User: The target is a PaaI family thioesterase from the Bacteroidota/Chlorobiota group.

Target sequence: MNKTVEFFKAQIGKEITQSPSPVGMWLRPVLLNVEEGSIKTEIMIRPEMTNPAGMLHGGMIALISDEIIGATIATLEMSDFYPSVNLYTDFLNGAKLGEKITVETIIIRKGKNIINTECKIYNSHQKLIAKSQSNNIKANSKK

Starting minibinder: GLEEKKRELDSLIRQAKRTLRRMGNEAQLAYFSRMAQQLIDAVKADPANVDQAVTAAYVHLLHYKQIAKADDEANSAANN

Here is the predicted structure of the unmutated complex.
Amino acid sequence: MNKTVEFFKAQIGKEITQSPSPVGMWLRPVLLNVEEGSIKTEIMIRPEMTNPAGMLHGGMIALISDEIIGATIATLEMSDFYPSVNLYTDFLNGAKLGEKITVETIIIRKGKNIINTECKIYNSHQKLIAKSQSNNIKANSKK
Amino acid sequence: GLEEKKRELDSLIRQAKRTLRRMGNEAQLAYFSRMAQQLIDAVKADPANVDQAVTAAYVHLLHYKQIAKADDEANSAANN
């Protein structure tokens, strides 16, 4: 178990507060579970995260997915930087102001140059509200 | 021991700040500097926080080293 996973496991049940990502701290995720290549968090939907209809903004879903995927890749302790090159999101249902959502990630494939990760978001009734996939590519990879 | 871990914390903080200065990322340097002070203060308030503080500093440094390495490799490729 690597040092990053140990750091996160010690914080299970707590808000993640010491992230290198300022927007990651802004999301105030509560860590529910962590393993190398997999994270589960809970996030409270706040007013500034909503659209005019009072629902979680689609752009916020994308931001949440990208942020938690990035944290998931960090649990691999790779020596190289793997920026995202895409994020594909299916918006399946909504979530309301004040609702707690569950965000679950799993690395689907860890290749030499490409890491593929899936992120699923559920509402408080365990209904799937969004599904995302991302490819992250090793920076400056040569073909 | 505690003093060894405090020295490790200080070393990790210095390395992270140096990496961020080399990258020219002043906003992230300011953000990390505030976080680093919070880690130091937490250890002063309760030495039991030292392991968590060291690991937090390590996670930050690893992230900044990854980015700095990518920047260095890009500059080397551009100079060919």
């Amino acid at each position: 178990m690597n040092k990053t996973v140990e750091f996160f496991k010690a914080q299970i049940g707590k808000e993640i507060t010491q992230s290198p990502s300022p927007v990651g701290m802004w999301l105030r995720p509560v860590l529910l579970n962590v393993e190398e290549g997999s994270i589960k968090t809970e996030i409270m939907i706040r007013p500034e995260m909503t659209n005019p209809a009072g629902m979680l903004h689609g752009g916020m879903i994308a931001l949440i997915s990208d942020e938690i995927i990035g944290a998931t890749i960090a649990t691999l302790e790779m020596s190289d930087f793997y920026p995202s090159v895409n994020l594909y999101t299916d918006f399946l249902n909504g979530a309301k102001l004040g609702e707690k959502i569950t965000v679950e990630t799993i690395i689907i494939r860890k290749g030499k140059n490409i890491i593929n990760t899936e992120c699923k978001i559920y509402n408080s009734h365990q209904k799937l509200i969004a599904k995302s996939q991302s490819n992250n590519i090793k920076a400056n990879s040569k073909k | 021991g505690l003093e060894e871990k405090k020295r490790e914390l200080d070393s990790l903080i210095r390395q992270a700040k140096r990496t961020l200065r080399r990258m020219g990322n002043e906003a992230q340097l300011a953000y990390f500097s505030r976080m680093a002070q919070q880690l130091i203060d937490a250890v002063k308030a309760d030495p039991a926080n030292v392991d968590q503080a060291v690991t937090a500093a390590y996670v930050h440094l690893l992230h900044y080293k990854q980015i700095a390495k990518a920047d260095d490799e890009a500059n080397s490729a551009a100079n060919n």

Model: All structures and binding effects here are computed, not measured, and may be mistaken.

User: What do Met35Gln and Thr55Ile do to the binder?

Model: The modelled interaction gets much stronger, and this design becomes the current lead. Met35 only packed against target Gln18 and Met25, whereas Gln35's amide hydrogen-bonds to the exposed loop backbone at target Thr17 and Ser19. On the neighbouring helix, Ile55 keeps threonine's contacts with target Lys3 and Phe7 and adds Glu6. Either edit could contribute.

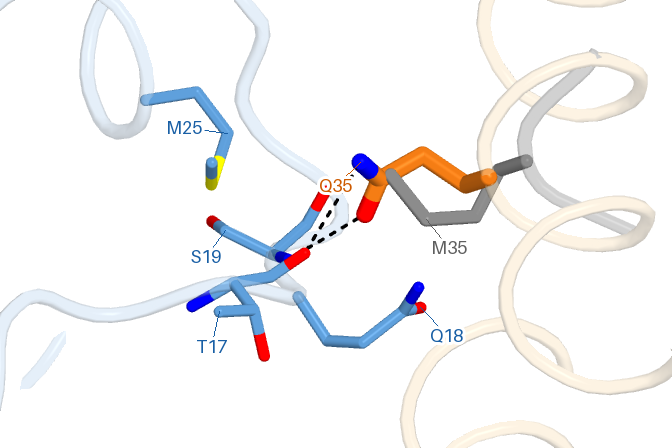
Met35Gln beside target Thr17, Gln18, Ser19 and Met25, with the old side chain gray, the new one orange and target residues blue. Throughout, dashed lines are the polar contacts of just the one model drawn; the text follows the consensus of the predictions, so the two can differ.

User: What about Tyr31Arg with Tyr58Lys?

Model: Together they make the modelled interaction much weaker. Tyr31 hydrogen-bonded to the target's Ser19 backbone and lay against Pro20, Ser21 and Pro22; arginine retains only Pro22. Aromatic rings generally suit proline surfaces. Lys58 also largely loses target Lys3, possibly through charge repulsion.

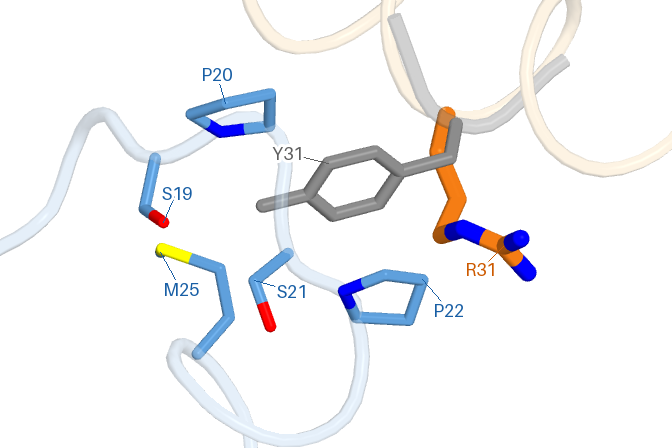
Tyr31Arg beside target Ser19, Pro20, Ser21 and Pro22.

User: And Leu39Ala with His60Ser?

Model: The modelled interaction weakens. Ala39 scarcely reaches target Gln18, where leucine packed. Ser60 gives up histidine's hydrogen bond to that glutamine and most of its contact with target Ser19 and Pro20. Both replacements seem too short for this loop.

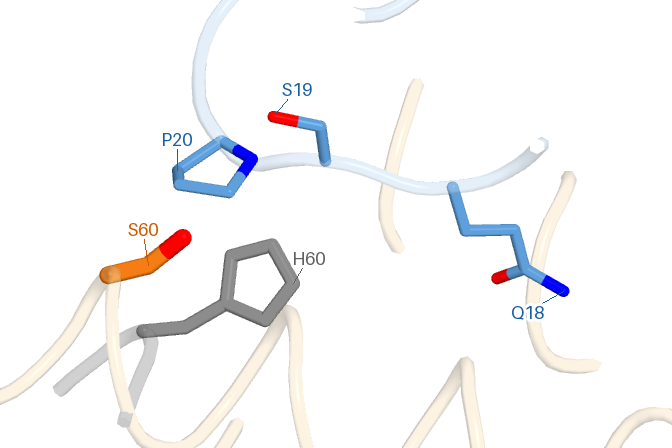
His60Ser beside target Gln18, Ser19 and Pro20.

User: How does Tyr64Asp with Ala70Ser fare?

Model: The modelled interaction is far weaker, with no reliable placement of the binder. Tyr64 rested on target Pro20, while Ala70 packed against target Phe81 and bonded through its backbone to Asn140. Both edits add polarity at nonpolar contacts, but their new contacts cannot be read.

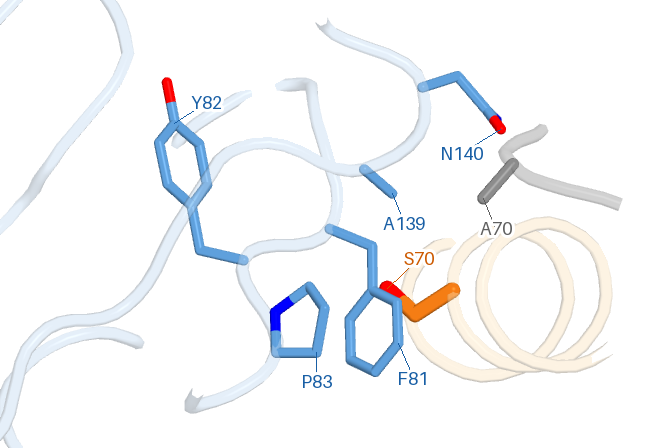
Ala70Ser near target Phe81, Ala139 and Asn140, with the variant laid onto the earlier design's pose.

User: What happens with Gln28Trp and Ile55Tyr?

Model: They weaken the modelled interaction. Gln28 hydrogen-bonded to the target's Pro20 backbone, whereas tryptophan finds no lasting contact. Tyr55 covers target Lys3, Glu6 and Phe7 just as isoleucine did, so the lost bond is the more visible suspect.

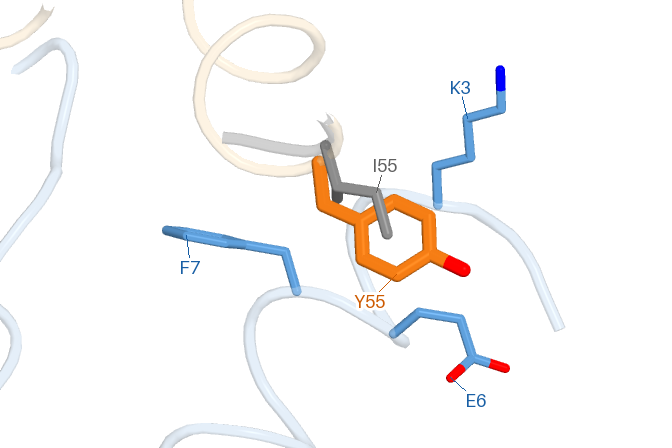
Ile55Tyr beside target Lys3, Glu6 and Phe7.

User: What about His60Phe alone?

Model: This gives a weaker modelled interaction. Phenylalanine still packs against target Ser19 and Pro20, but lacks the ring nitrogens to hydrogen-bond with Gln18. Binder Gln28 also loses its bond to the loop. A ring alone appears insufficient here.

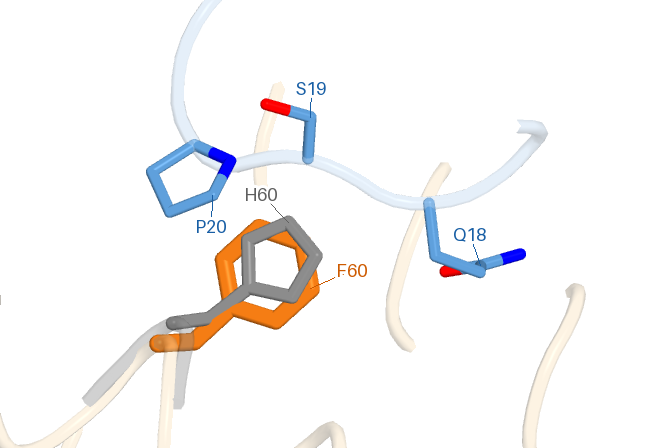
His60Phe beside target Gln18, Ser19 and Pro20.

User: What does Gln35Met do?

Model: The modelled interaction gets weaker. Methionine still touches target Gln18, but the hydrogen bonds to the Thr17 to Ser19 stretch disappear. Because Ile55 stays, this reversal shows that Gln35 itself helps, probably by pairing with that backbone.

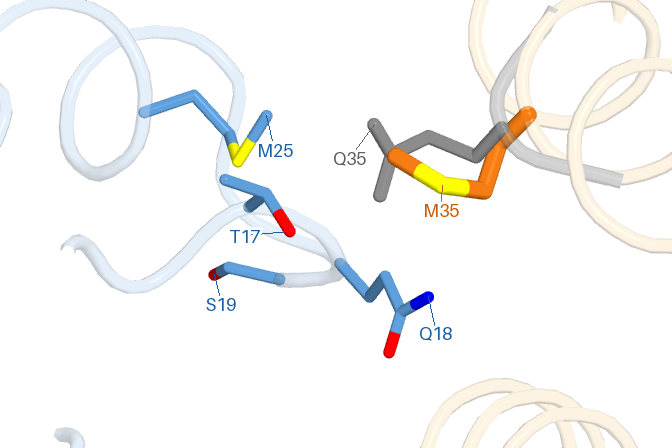
Gln35Met beside target Thr17, Gln18, Ser19 and Met25.

User: And Leu62Ile with Glu73Leu?

Model: The pair leaves the modelled interaction weaker. Ile62 meets target Glu77 as leucine did, and Leu73 trades a like-charge encounter with target Asp80 for packing on Asn140. That looks harmless, so the contacts don't explain the loss.

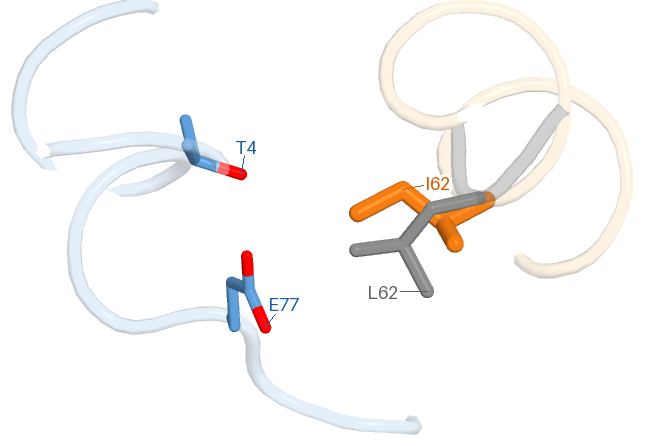
Leu62Ile beside target Thr4 and Glu77.

User: What comes of Leu39Arg with Val59Ala?

Model: The modelled interaction becomes much weaker. Arg39 swaps packing on target Gln18 for a bond to the Thr17 backbone, and Ala59 loses valine's hold on target Thr4 and Phe7. The binder shifts, and its Gln28 and Tyr31 lose their loop hydrogen bonds. Both nonpolar residues may help seat it.

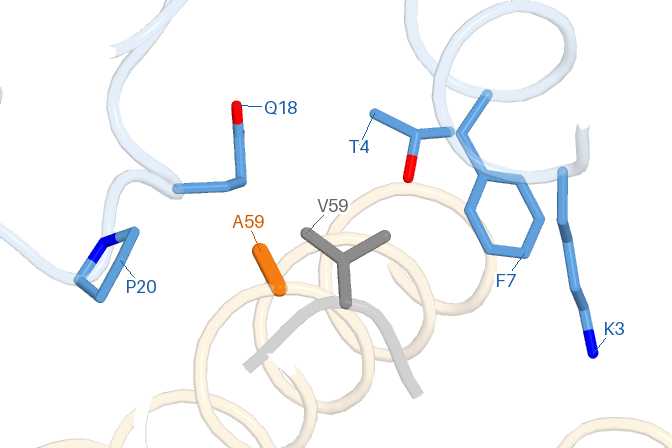
Val59Ala near target Thr4, Phe7, Gln18 and Pro20.

User: How about Gln35Arg?

Model: It greatly weakens the modelled interaction. Arginine abandons the target's Thr17 to Ser19 stretch for Met25, and the binder moves, breaking the loop bonds from its Gln28 and Tyr31. Polarity alone is apparently not enough: glutamine is shorter and can accept as well as donate hydrogen bonds.

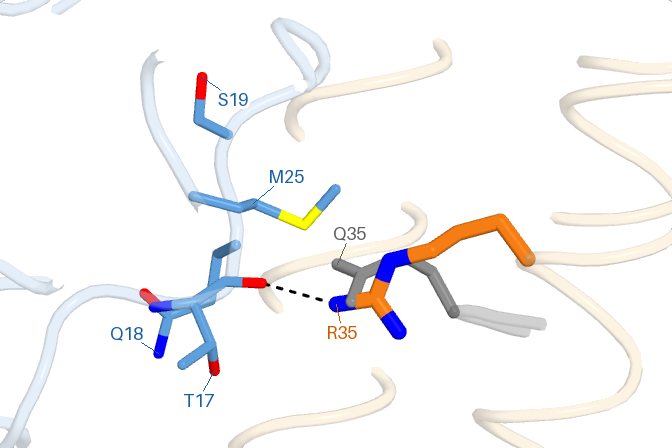
Gln35Arg near target Thr17, Gln18, Ser19 and Met25.

User: What do Tyr58Asn and Tyr64Ile do?

Model: The modelled interaction is about the same, and the current lead stays. Asn58 still touches target Lys3, while Ile64 lacks tyrosine's contact with target Pro20. Binder Tyr31 and Gln38 gain bonds to the loop backbone, perhaps compensating. Neither replaced ring seems essential.

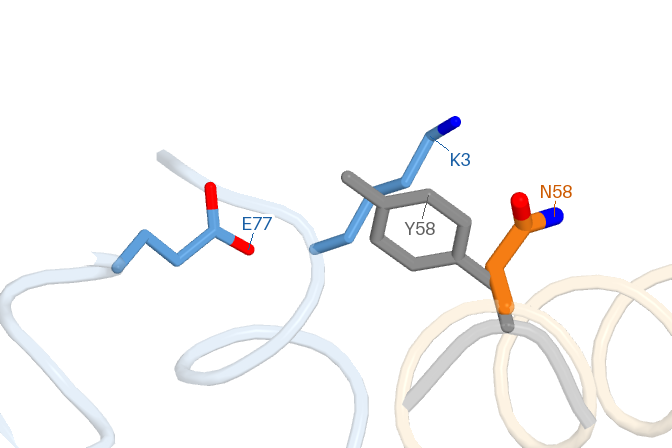
Tyr58Asn beside target Lys3 and Glu77.

User: And His60Trp with Asp71Leu?

Model: Here the modelled interaction is much weaker. Trp60 preserves histidine's contacts with target Gln18, Ser19 and Pro20, and binder position 71 has no steady target contact either way. Binder Gln35 exchanges its bond to target Ser19 for one to Gln18, possibly from crowding, but the contacts hardly explain so large a loss.

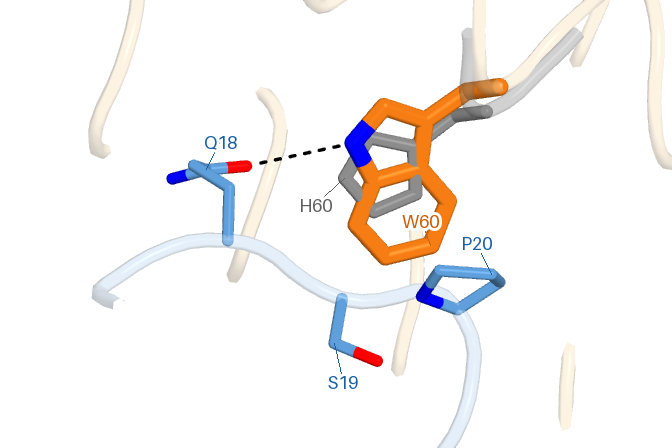
His60Trp beside target Gln18, Ser19 and Pro20.

User: What about Gln52Phe?

Model: The modelled interaction gets stronger, and this design becomes the current lead, keeping Gln35 and Ile55. Gln52 only grazed target Glu6 and Ala10. Phenylalanine packs against target Phe7, Ala10, Gln11 and Gln18, probably covering an underused patch between the target's helix and loop.

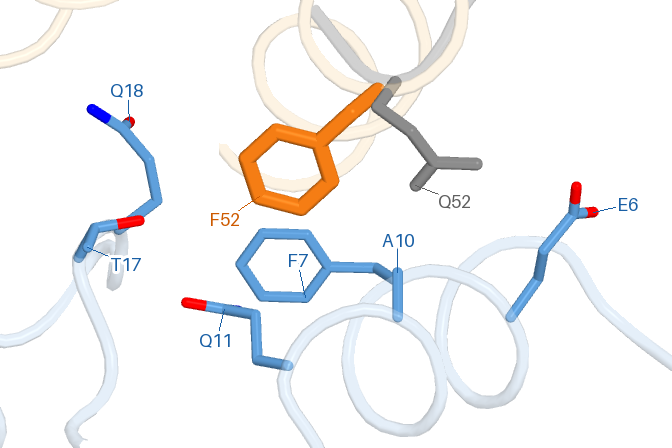
Gln52Phe beside target Phe7, Ala10, Gln11 and Gln18.

User: How does Tyr64Gln turn out?

Model: The modelled interaction weakens sharply, and no dependable pose emerges. In the current lead, Tyr64 only brushes target Pro20, so direct contact explains little. Since the isoleucine design held up, a hydrophobic residue here may support the binder's own fold.

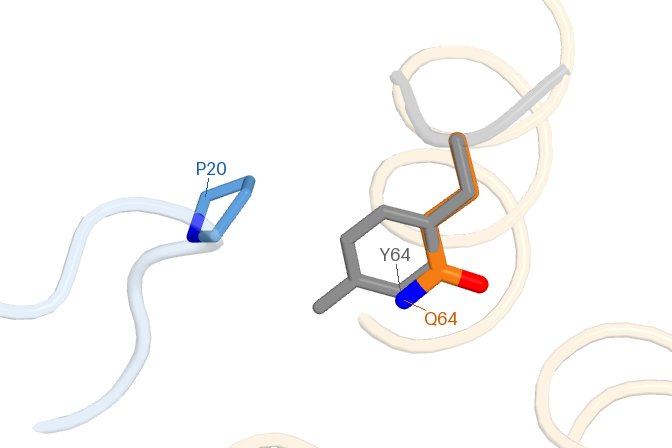
Tyr64Gln near target Pro20, with the variant laid onto the earlier design's pose.

User: And Ala77Lys?

Model: It leaves the modelled interaction essentially unchanged, so it is not kept. Ala77 had no stable target contact, and lysine reaches the target's Asn140 backbone. Such a peripheral bond may barely repay the cost of restraining a flexible side chain.

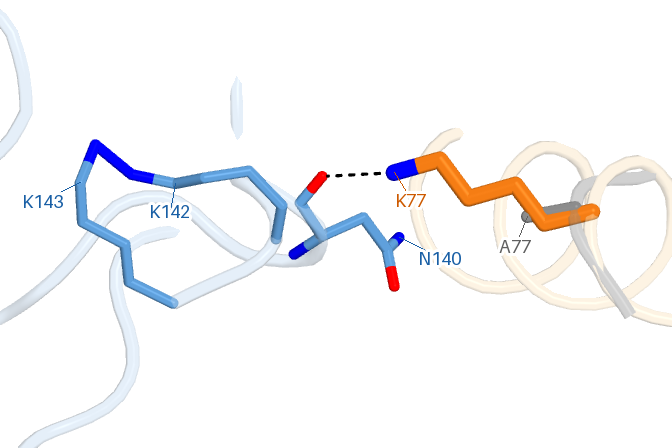
Ala77Lys near target Asn140, Lys142 and Lys143.

User: What follows from His60Thr with Ala70Gln?

Model: A weaker modelled interaction results. Thr60 loses the bond to target Gln18 and most contact with Pro20. Gln70 keeps target Phe81 and adds Ala139, but loses the backbone bond to Asn140. Either loss could matter.

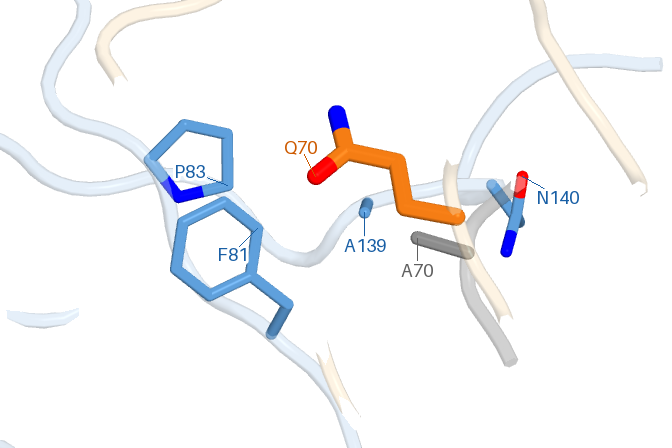
Ala70Gln beside target Phe81, Ala139 and Asn140.

User: What does Tyr64Lys do?

Model: The modelled interaction gets far weaker. Where tyrosine skimmed target Pro20, lysine holds no contact, and the binder shifts, losing its Gln28 bond to that proline's backbone. This again suggests that position 64 needs a hydrophobic side chain.

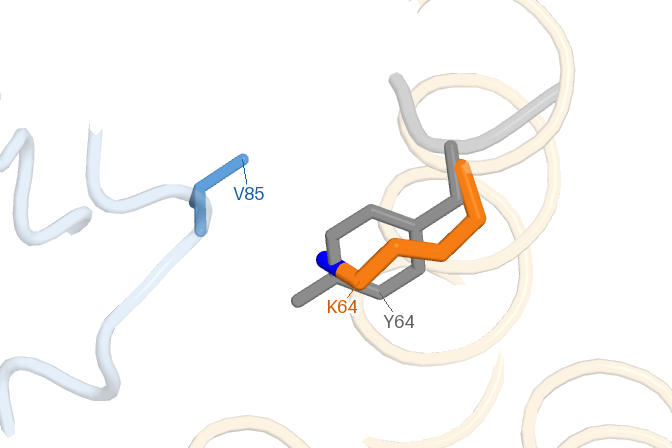
Tyr64Lys with target Val85, showing the old binder laid onto the new pose.

User: Which design is best overall, and what does this target want?

Model: The best carries Met35Gln, Thr55Ile and Gln52Phe. Its modelled interaction is much stronger than the starting design's, and its interface is predicted with confidence.

Final sequence: GLEEKKRELDSLIRQAKRTLRRMGNEAQLAYFSRQAQQLIDAVKADPANVDFAVIAAYVHLLHYKQIAKADDEANSAANN

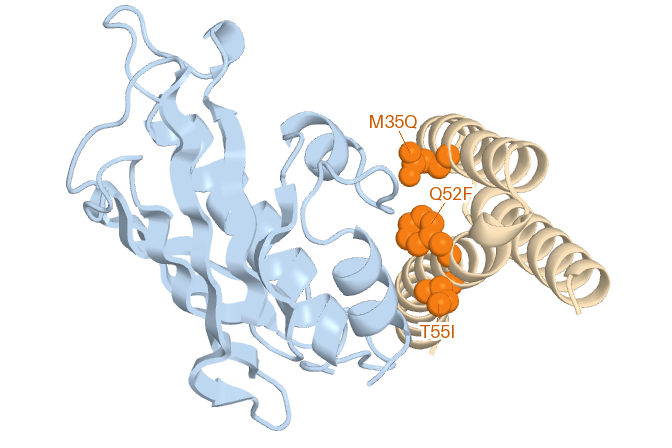
The final complex, with the target pale blue, the binder pale orange and side chains that differ from the start as orange spheres.

The predictions favor hydrogen-bonding side chains along the target's Thr17 to Pro20 loop: binder Gln28, Tyr31 and Gln35 for its backbone, and His60 for Gln18. Around target Phe7 they favor nonpolar packing from binder Phe52, Ile55, Ala56 and Val59, with Leu39 against nearby Gln18. Binder Gln66, Ile67 and Ala70 cover target Phe81, and binder Lys69 pairs with target Asp80, though none of these was edited alone.

They argue against methionine or arginine at binder position 35, polar or charged residues in place of Tyr64, and replacing His60, since every design that did so fared worse. Designs that shrink binder position 39 or 59 or remove the Tyr31 ring also lose predicted strength, although each carries another edit.